The target was an ABM domain-containing protein from Acetobacteraceae.

Target sequence: MYVVIRRYAAGAKAEEVARRVGEGLVPVLRDLPGFRAYYAFVGEDGRPVSVSIVTSRSTALAANERAREWVVANMADLVPDPPEVVMGTMLVDAATFGEEAAEKEQDGHSPAPWADSGI

Starting nanobody sequence: QVQLVESVGGLVQPGDSLRLSCAASGPTDLIHAMAWFRQVPGKEREFVSHISHDDITIYADSVEGRFTISRDSAKRTVYLQMNTLAPEDTAAYYCAAKFGGDFSSGYFPEFASWGQGTLVTVSS

This is the structural model for those sequences.
């Protein structure tokens, strides 16, 4: 499992960004083999952040490129600057939301040993 | 209709390399992506590799670094270069094609065309 974090400059219109991303970008990412989850939020510093969870490093690179292309084409008015990008292997997977679906497949993993609240 | 024909597979030794090809015929301009899948007898078909029309490549974690997907648009052919083969790579390998859709509307194209499959055996 691999994680991609994209963190954008503050000052974006967060509600409009979220609407465009949900309607336009998420379907593109869901088309990638190995797509697992997507989360977006606005940090307390006002910076939009996205988190993509995928099965492999090559899926993470593809997801990052698809997101880059889509943002340039559809979001240049709101998000003109490139994001800070962090990628890495998922060392801990302890998600509990969506637990009713997970009960049918398997039990969970160890919690993360650290918390990155600044994503 | 797009039709897909895989090359002949083979019997190889551990550590060997093998290259599979998949030739597409018909209205190939409609292809959004091509992929390789494999199936071990008694198990579910599993994803191996994917290449989009703009040459973005994706690999299953189990083959990343050993396998390379590529395509030749002029020949309408997709290749799977399989290096450092191990007995666990023994499977029937299938080529598949996904056709384009409007992603902005939430449409998710499926793999609609499949090859007949080709057997790769890596001796143990």
């Amino acid at each position: 499992m691999y994680v991609v974090i994209r963190r954008y400059a503050a000052g974006a219109k967060a509600e409009e960004v979220a609407r465009r991303v949900g309607e336009g970008l998420v379907p593109v990412l869901r088309d990638l083999p190995g797509f697992r989850a997507y989360y977006a939020f606005v940090g307390e510093d006002g910076r939009p952040v996205s988190v993509s969870i995928v099965t492999s490093r090559s899926t993470a690179l593809a997801a990052n490129e698809r997101a880059r292309e889509w943002v340039v084409a559809n979001m240049a008015d709101l998000v003109p600057d490139p994001p800070e990008v962090v990628m890495g292997t998922m060392l801990v997977d302890a998600a509990t939301f969506g637990e009713e679906a997970a009960e049918k497949e398997q039990d969970g993993h160890s919690p993360a040993p650290w918390a990155d609240s600044g994503i | 209709q797009v039709q897909l024909v895989e090359s002949v597979g083979g019997l190889v030794q551990p550590g060997d390399s093998l290259r599979l090809s998949c030739a597409a015929s018909g209205p190939t301009d409609l292809i959004h992506a091509m992929a390789w899948f494999r199936q071990v007898p008694g198990k579910e078909r599993e994803f191996v590799s994917h290449i989009s029309h703009d040459d973005i490549t994706i690999y299953a974690d189990s083959v990343e670094g050993r396998f390379t997907i590529s395509r030749d648009s002029a020949k309408r052919t997709v290749y799977l270069q399989m290096n450092t083969l191990a007995p666990e790579d023994t499977a029937a390998y299938y080529c598949a094609a996904k056709f384009g859709g409007d992603f902005s509307s939430g449409y998710f194209p499926e793999f609609a065309s499949w090859g007949q499959g080709t057997l790769v055996t890596v001796s143990s």

All structures and effects on binding described here are a prediction model's presumably reasonable guesses, and none was measured.

The first candidate carried I58V/F108L (numbered sequentially along the chain, not by an antibody scheme) and was predicted to bind far more weakly than the starting nanobody. In the starting complex, I58 in CDR2 lay against target L32, T59 and A62, while F108 in CDR3 covered target P27 and R30. The mutant could not be placed reliably on the target. Both mutations made a hydrophobic side chain smaller, so lost packing was a plausible cause, but their effects could not be separated.

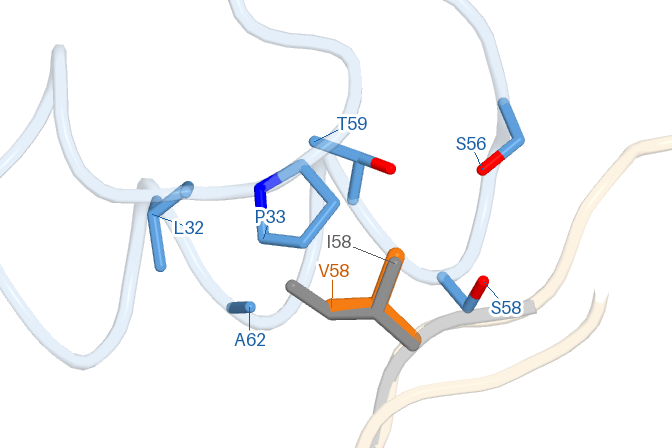
I58V near target L32, T59 and A62, with the variant overlaid on the earlier pose, the old side chain in gray, the new one in orange and target residues in blue. In every panel, a dashed line is a polar contact in that particular model; only those that persist from model to model count as bonds in the text.

H50I, in CDR2 of the starting design, was computed to be strongly unfavorable. The histidine had rested against target P33, and with isoleucine no dependable binding mode emerged. Flat aromatic rings often stack well on proline, and a branched aliphatic side chain may have been unable to reproduce that fit.

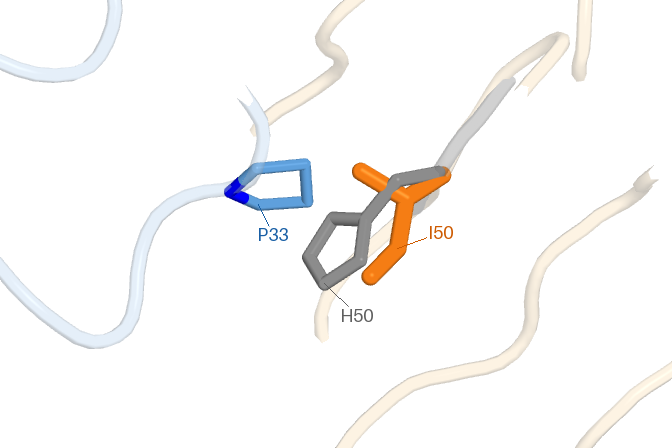
H50I beside target P33, with the variant overlaid on the earlier pose.

With I56R/S104F, predicted affinity was much lower than at the start. Binder I56 in CDR2 had touched A62 and E65 on a target helix, whereas S104 in CDR3 had no consistent partner. Arginine could in principle have paired with target E65, but the complex was too uncertain to show any contacts. A long, charged side chain may have suited that patch poorly, although the added bulk at position 104 could also have contributed.

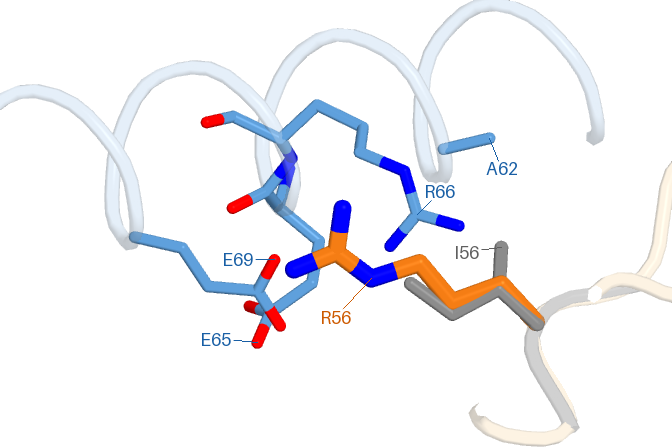
I56R near target A62, E65, R66 and E69, with the variant overlaid on the earlier pose.

The next candidate, H50Y, was predicted to bind more tightly than the starting design. Tyrosine lay against target P33 as histidine had, suggesting that a larger aromatic ring made better use of the same contact. The nanobody framework also adjusted: D61 came to touch target S56, while E64 lost its packing against target S58 and its hydrogen bond to that residue's backbone. H50Y was carried forward as the best design so far.

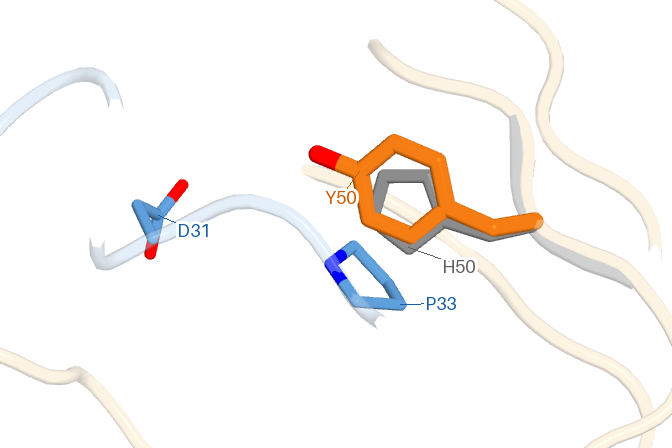
H50Y beside target D31 and P33, with the old binder overlaid on the new pose.

Adding I56Q gave a far poorer predicted binder than H50Y alone. In the best design so far, I56 contacted target A62, E65 and R66; the glutamine variant had no convincing placement. Although glutamate and arginine have charged tips, their carbon stems can form a nonpolar surface with a neighboring alanine. Such a surface probably suited compact, hydrophobic isoleucine better than a flexible polar residue.

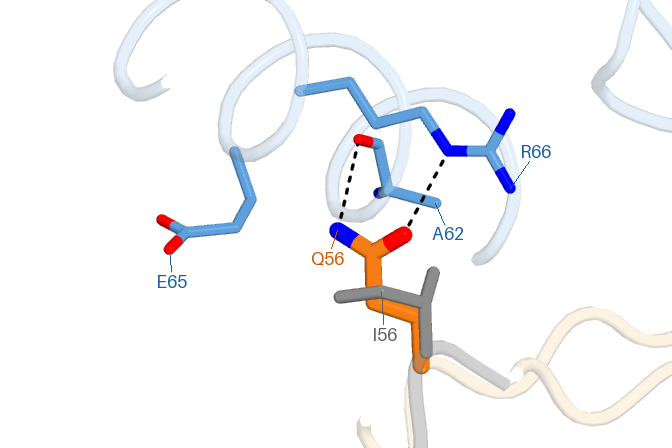
I56Q with target A62, E65 and R66.

T57R, in CDR2, ranked about level with the best design so far. Threonine had only grazed target S58 and A62, and arginine merely brushed S58. The nanobody shifted, and its framework residue F37 lost contact with target I119. Position 57 apparently contributed too little to the interface for even a large chemical change to matter, and the mutation was not kept.

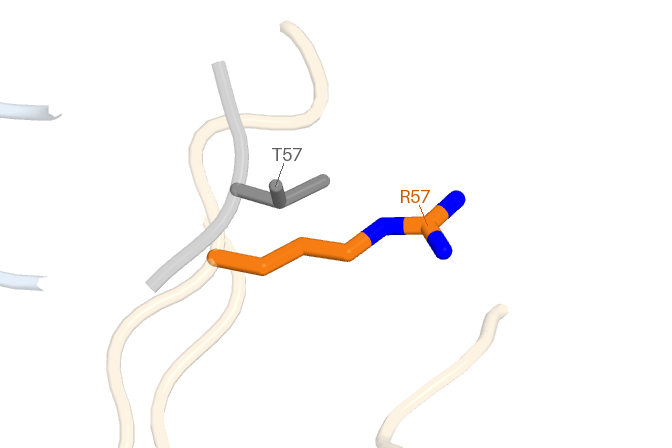
T57R, with no target residue near enough to be drawn.

The pair I58L/F111I was computed to be highly unfavorable on the H50Y background. Binder I58 had been nestled among target L32, T59 and A62, while F111 in CDR3 made no lasting contact. The new complex was too uncertain to interpret. Leucine has the size of isoleucine but branches at a different carbon, which may have spoiled a close fit; alternatively, replacing F111 may have disturbed the CDR3 loop.

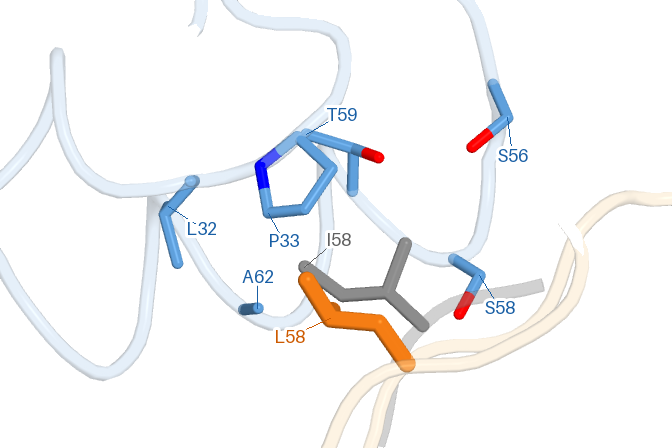
I58L among target residues including L32, P33, T59 and A62.

I56F/F103N ranked far lower than the best design so far. Phenylalanine at position 56 still reached target E65 and R66 but no longer A62. In CDR3, F103 had leaned on target P27, and asparagine found no steady partner. The binder moved, with I58 gaining target P33 and F37 losing target I119. Either an oversized ring at 56 or the loss of a hydrophobic ring at 103 could have accounted for the drop.

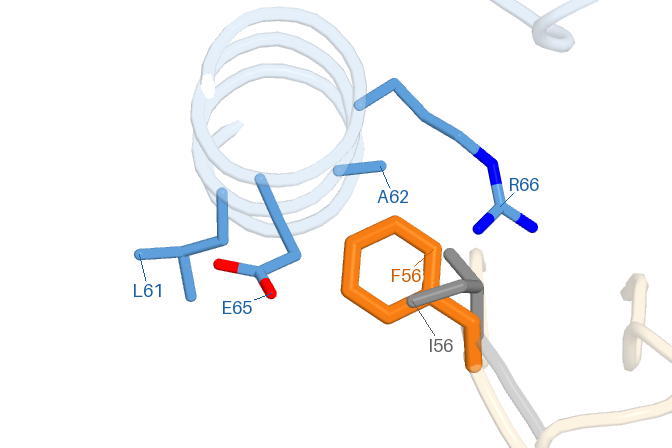
I56F with target L61, A62, E65 and R66.

Predicted affinity fell sharply when the CDR2 mutation D54T was added to H50Y. The aspartate had formed a salt bridge with target R66 while sitting near the like charge of target E69. A neutral threonine would remove both the attraction and the repulsion, and this variant yielded no trustworthy complex. The salt bridge was presumably worth more than any relief from the nearby negative charge.

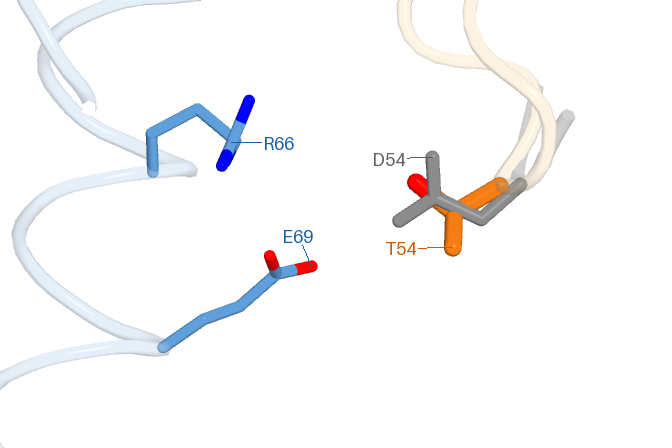
D54T with target R66 and E69.

F108L/E110G, both in CDR3, left predicted affinity essentially unchanged. In the best design so far, F108 touched target R30, a contact that leucine did not maintain, and position 110 had no regular partner before or after. As the binder shifted, K98 gained packing against target D31 and F37 parted from target I119. Gains and losses may have balanced, and the ring at 108 appeared dispensable in this setting. Neither mutation was retained.

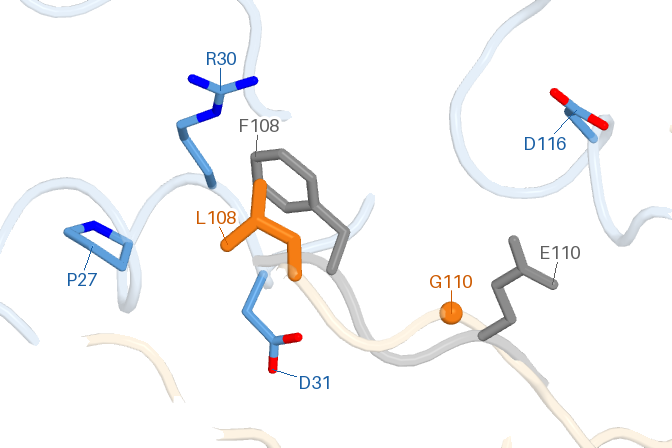
F108L/E110G with target P27, R30, D31 and D116.

The candidate with K98D/F108L was predicted to bind much more weakly than H50Y alone. Binder K98 in CDR3 had held target D31 through a salt bridge and a hydrogen bond to its backbone, and F108 had met target R30. No reliable arrangement was found for the mutant. Because F108L had been tolerated alongside E110G, the likelier cause was the charge reversal, which would set one aspartate against another, though K98D was not tested alone.

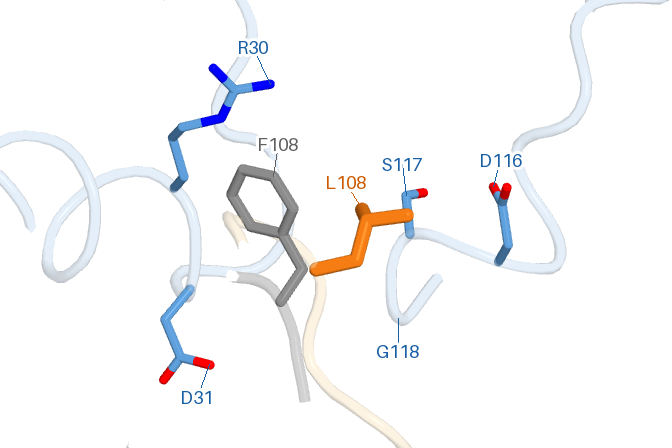
F108L near target R30, D31 and D116, with the variant overlaid on the earlier pose.

The candidate with Y59I/F111H was a far better predicted binder than H50Y alone. In CDR2, the backbone of Y59 had hydrogen bonded to target S56 and S58, and I59 kept only the bond to S58. Neither residue at 111 engaged the target consistently, so the mutated positions' own contacts did not explain the gain.

The nanobody did settle differently, however. Binder Y50 gained packing against target L32, I58 against target S58, and K98 against target D31. In exchange, F37 left target I119, D61 left target S56, and K98 lost its hydrogen bond to the D31 backbone. The mutations may have acted indirectly by seating the central contact residues more snugly, but neither could be credited separately. Both were kept, making H50Y/Y59I/F111H the best design so far.

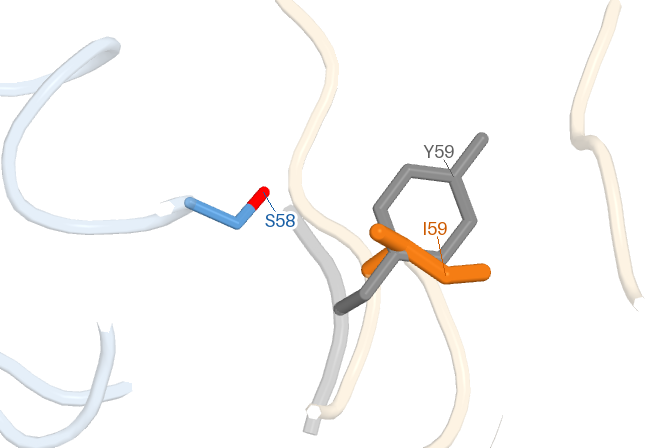
Y59I beside target S58.

On this new background, Y50V/F108L was computed to be very unfavorable. Y50 had covered target L32 and P33, and valine held on to neither. F108 had lain against target D31 and P33, with a backbone hydrogen bond to D31, whereas leucine only skimmed target S117. The binder moved and made new contacts, from F47 to target W114, I58 to target P33 and F103 to target L32. It also lost the packing of I56 against target R66, I58 against target S58 and K98 against target D31. The result echoed H50I in suggesting a need for a ring at 50, although F108L may also have been costly here.

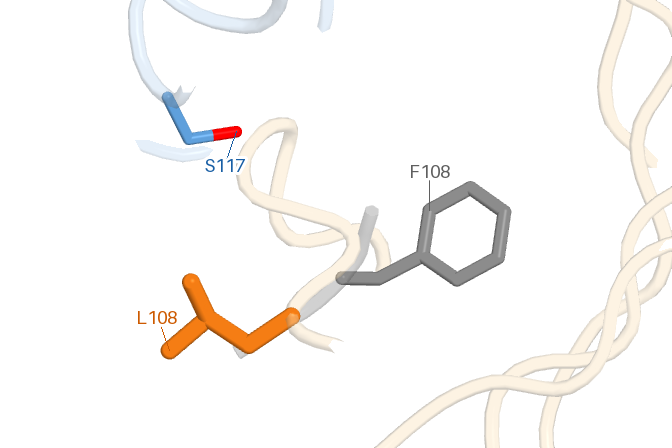
F108L near target S117, with the old binder overlaid on the new pose.

T57V was computed to be roughly neutral relative to the best design so far. Threonine had made glancing contact with target S58 and A62, valine did so only with S58, and neighboring binder I58 picked up target P33. As with arginine, the side chain at 57 seemed too peripheral to have much influence, and threonine stayed.

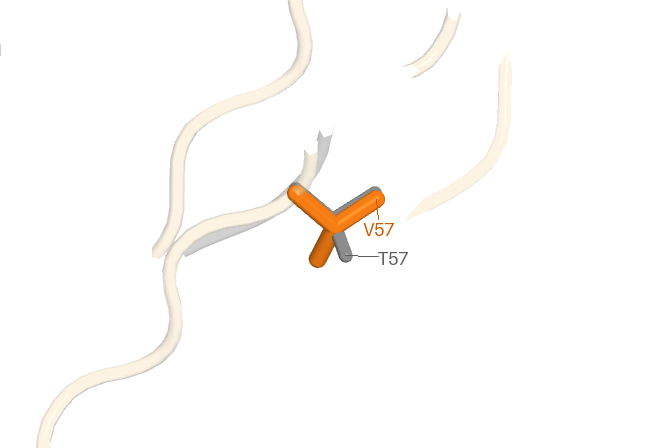
T57V, with the old binder overlaid on the new pose and no target residue near enough to be drawn.

Y107A, in CDR3, was predicted to bind more weakly than the best design so far. The tyrosine had spread across target P27, R30 and D31, while alanine touched target W114 instead. Binder H32 in CDR1 gained a hydrogen bond to target D31, but the backbone of F108 lost its own. The large ring probably both covered this patch and helped position the loop, and the mutation was dropped.

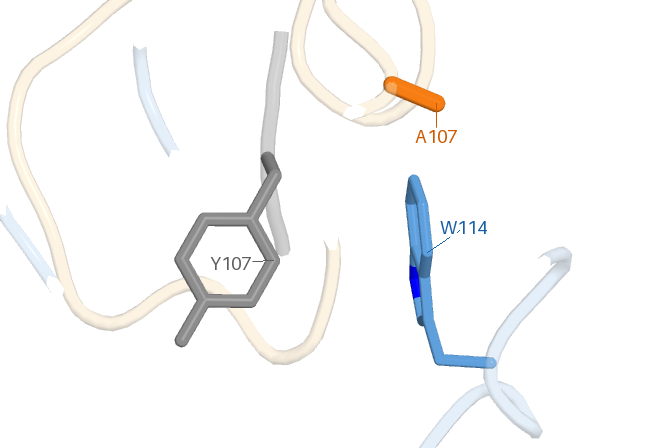
Y107A near target W114, with the old binder overlaid on the new pose.

The best design overall was therefore H50Y/Y59I/F111H, which ranked far higher than the starting nanobody and had a confidently predicted interface.

Final sequence: QVQLVESVGGLVQPGDSLRLSCAASGPTDLIHAMAWFRQVPGKEREFVSYISHDDITIIADSVEGRFTISRDSAKRTVYLQMNTLAPEDTAAYYCAAKFGGDFSSGYFPEHASWGQGTLVTVSS

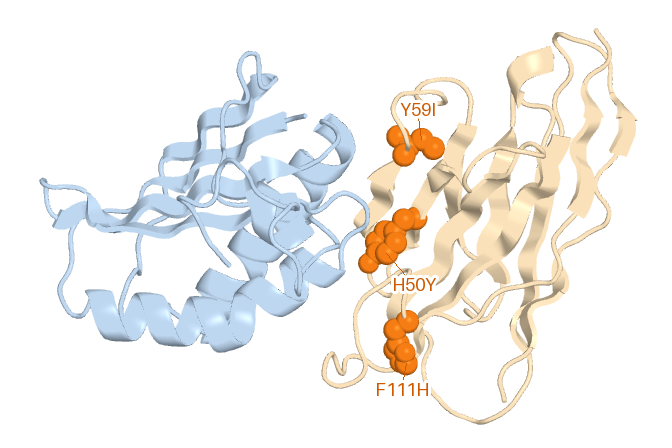
The whole final complex, with the target in pale blue, the binder in pale orange and the side chains of H50Y/Y59I/F111H as orange spheres.

Taken together, the predictions favored a binder that covered two neighboring parts of this target. On the stretch from target P27 to P33, they favored aromatic side chains: binder Y50 against L32 and P33, and binder Y107 against P27, R30 and D31. Binder F47, F103 and F108 added further rings, though F47 was never varied, F103 was changed only in a pair, and F108 was replaceable in one setting. On the target helix bearing T59, A62 and R66, they favored compact, branched hydrophobic residues, with isoleucine at binder positions 56 and 58. Two salt bridges completed the interface, calling for a negative charge at binder 54 opposite target R66 and probably a positive one at binder 98 opposite target D31. Binder I59 and H111 were favored as a pair, while position 57 was indifferent to the substitutions tried.

The predictions argued against aliphatic residues at binder position 50, polar ones at 56, removing the charge at 54 and trimming the ring at 107. With less certainty, since the evidence came from paired mutations, they also argued against added bulk at 56, a smaller or differently branched side chain at 58, an acidic residue at 98 and a small polar one at 103.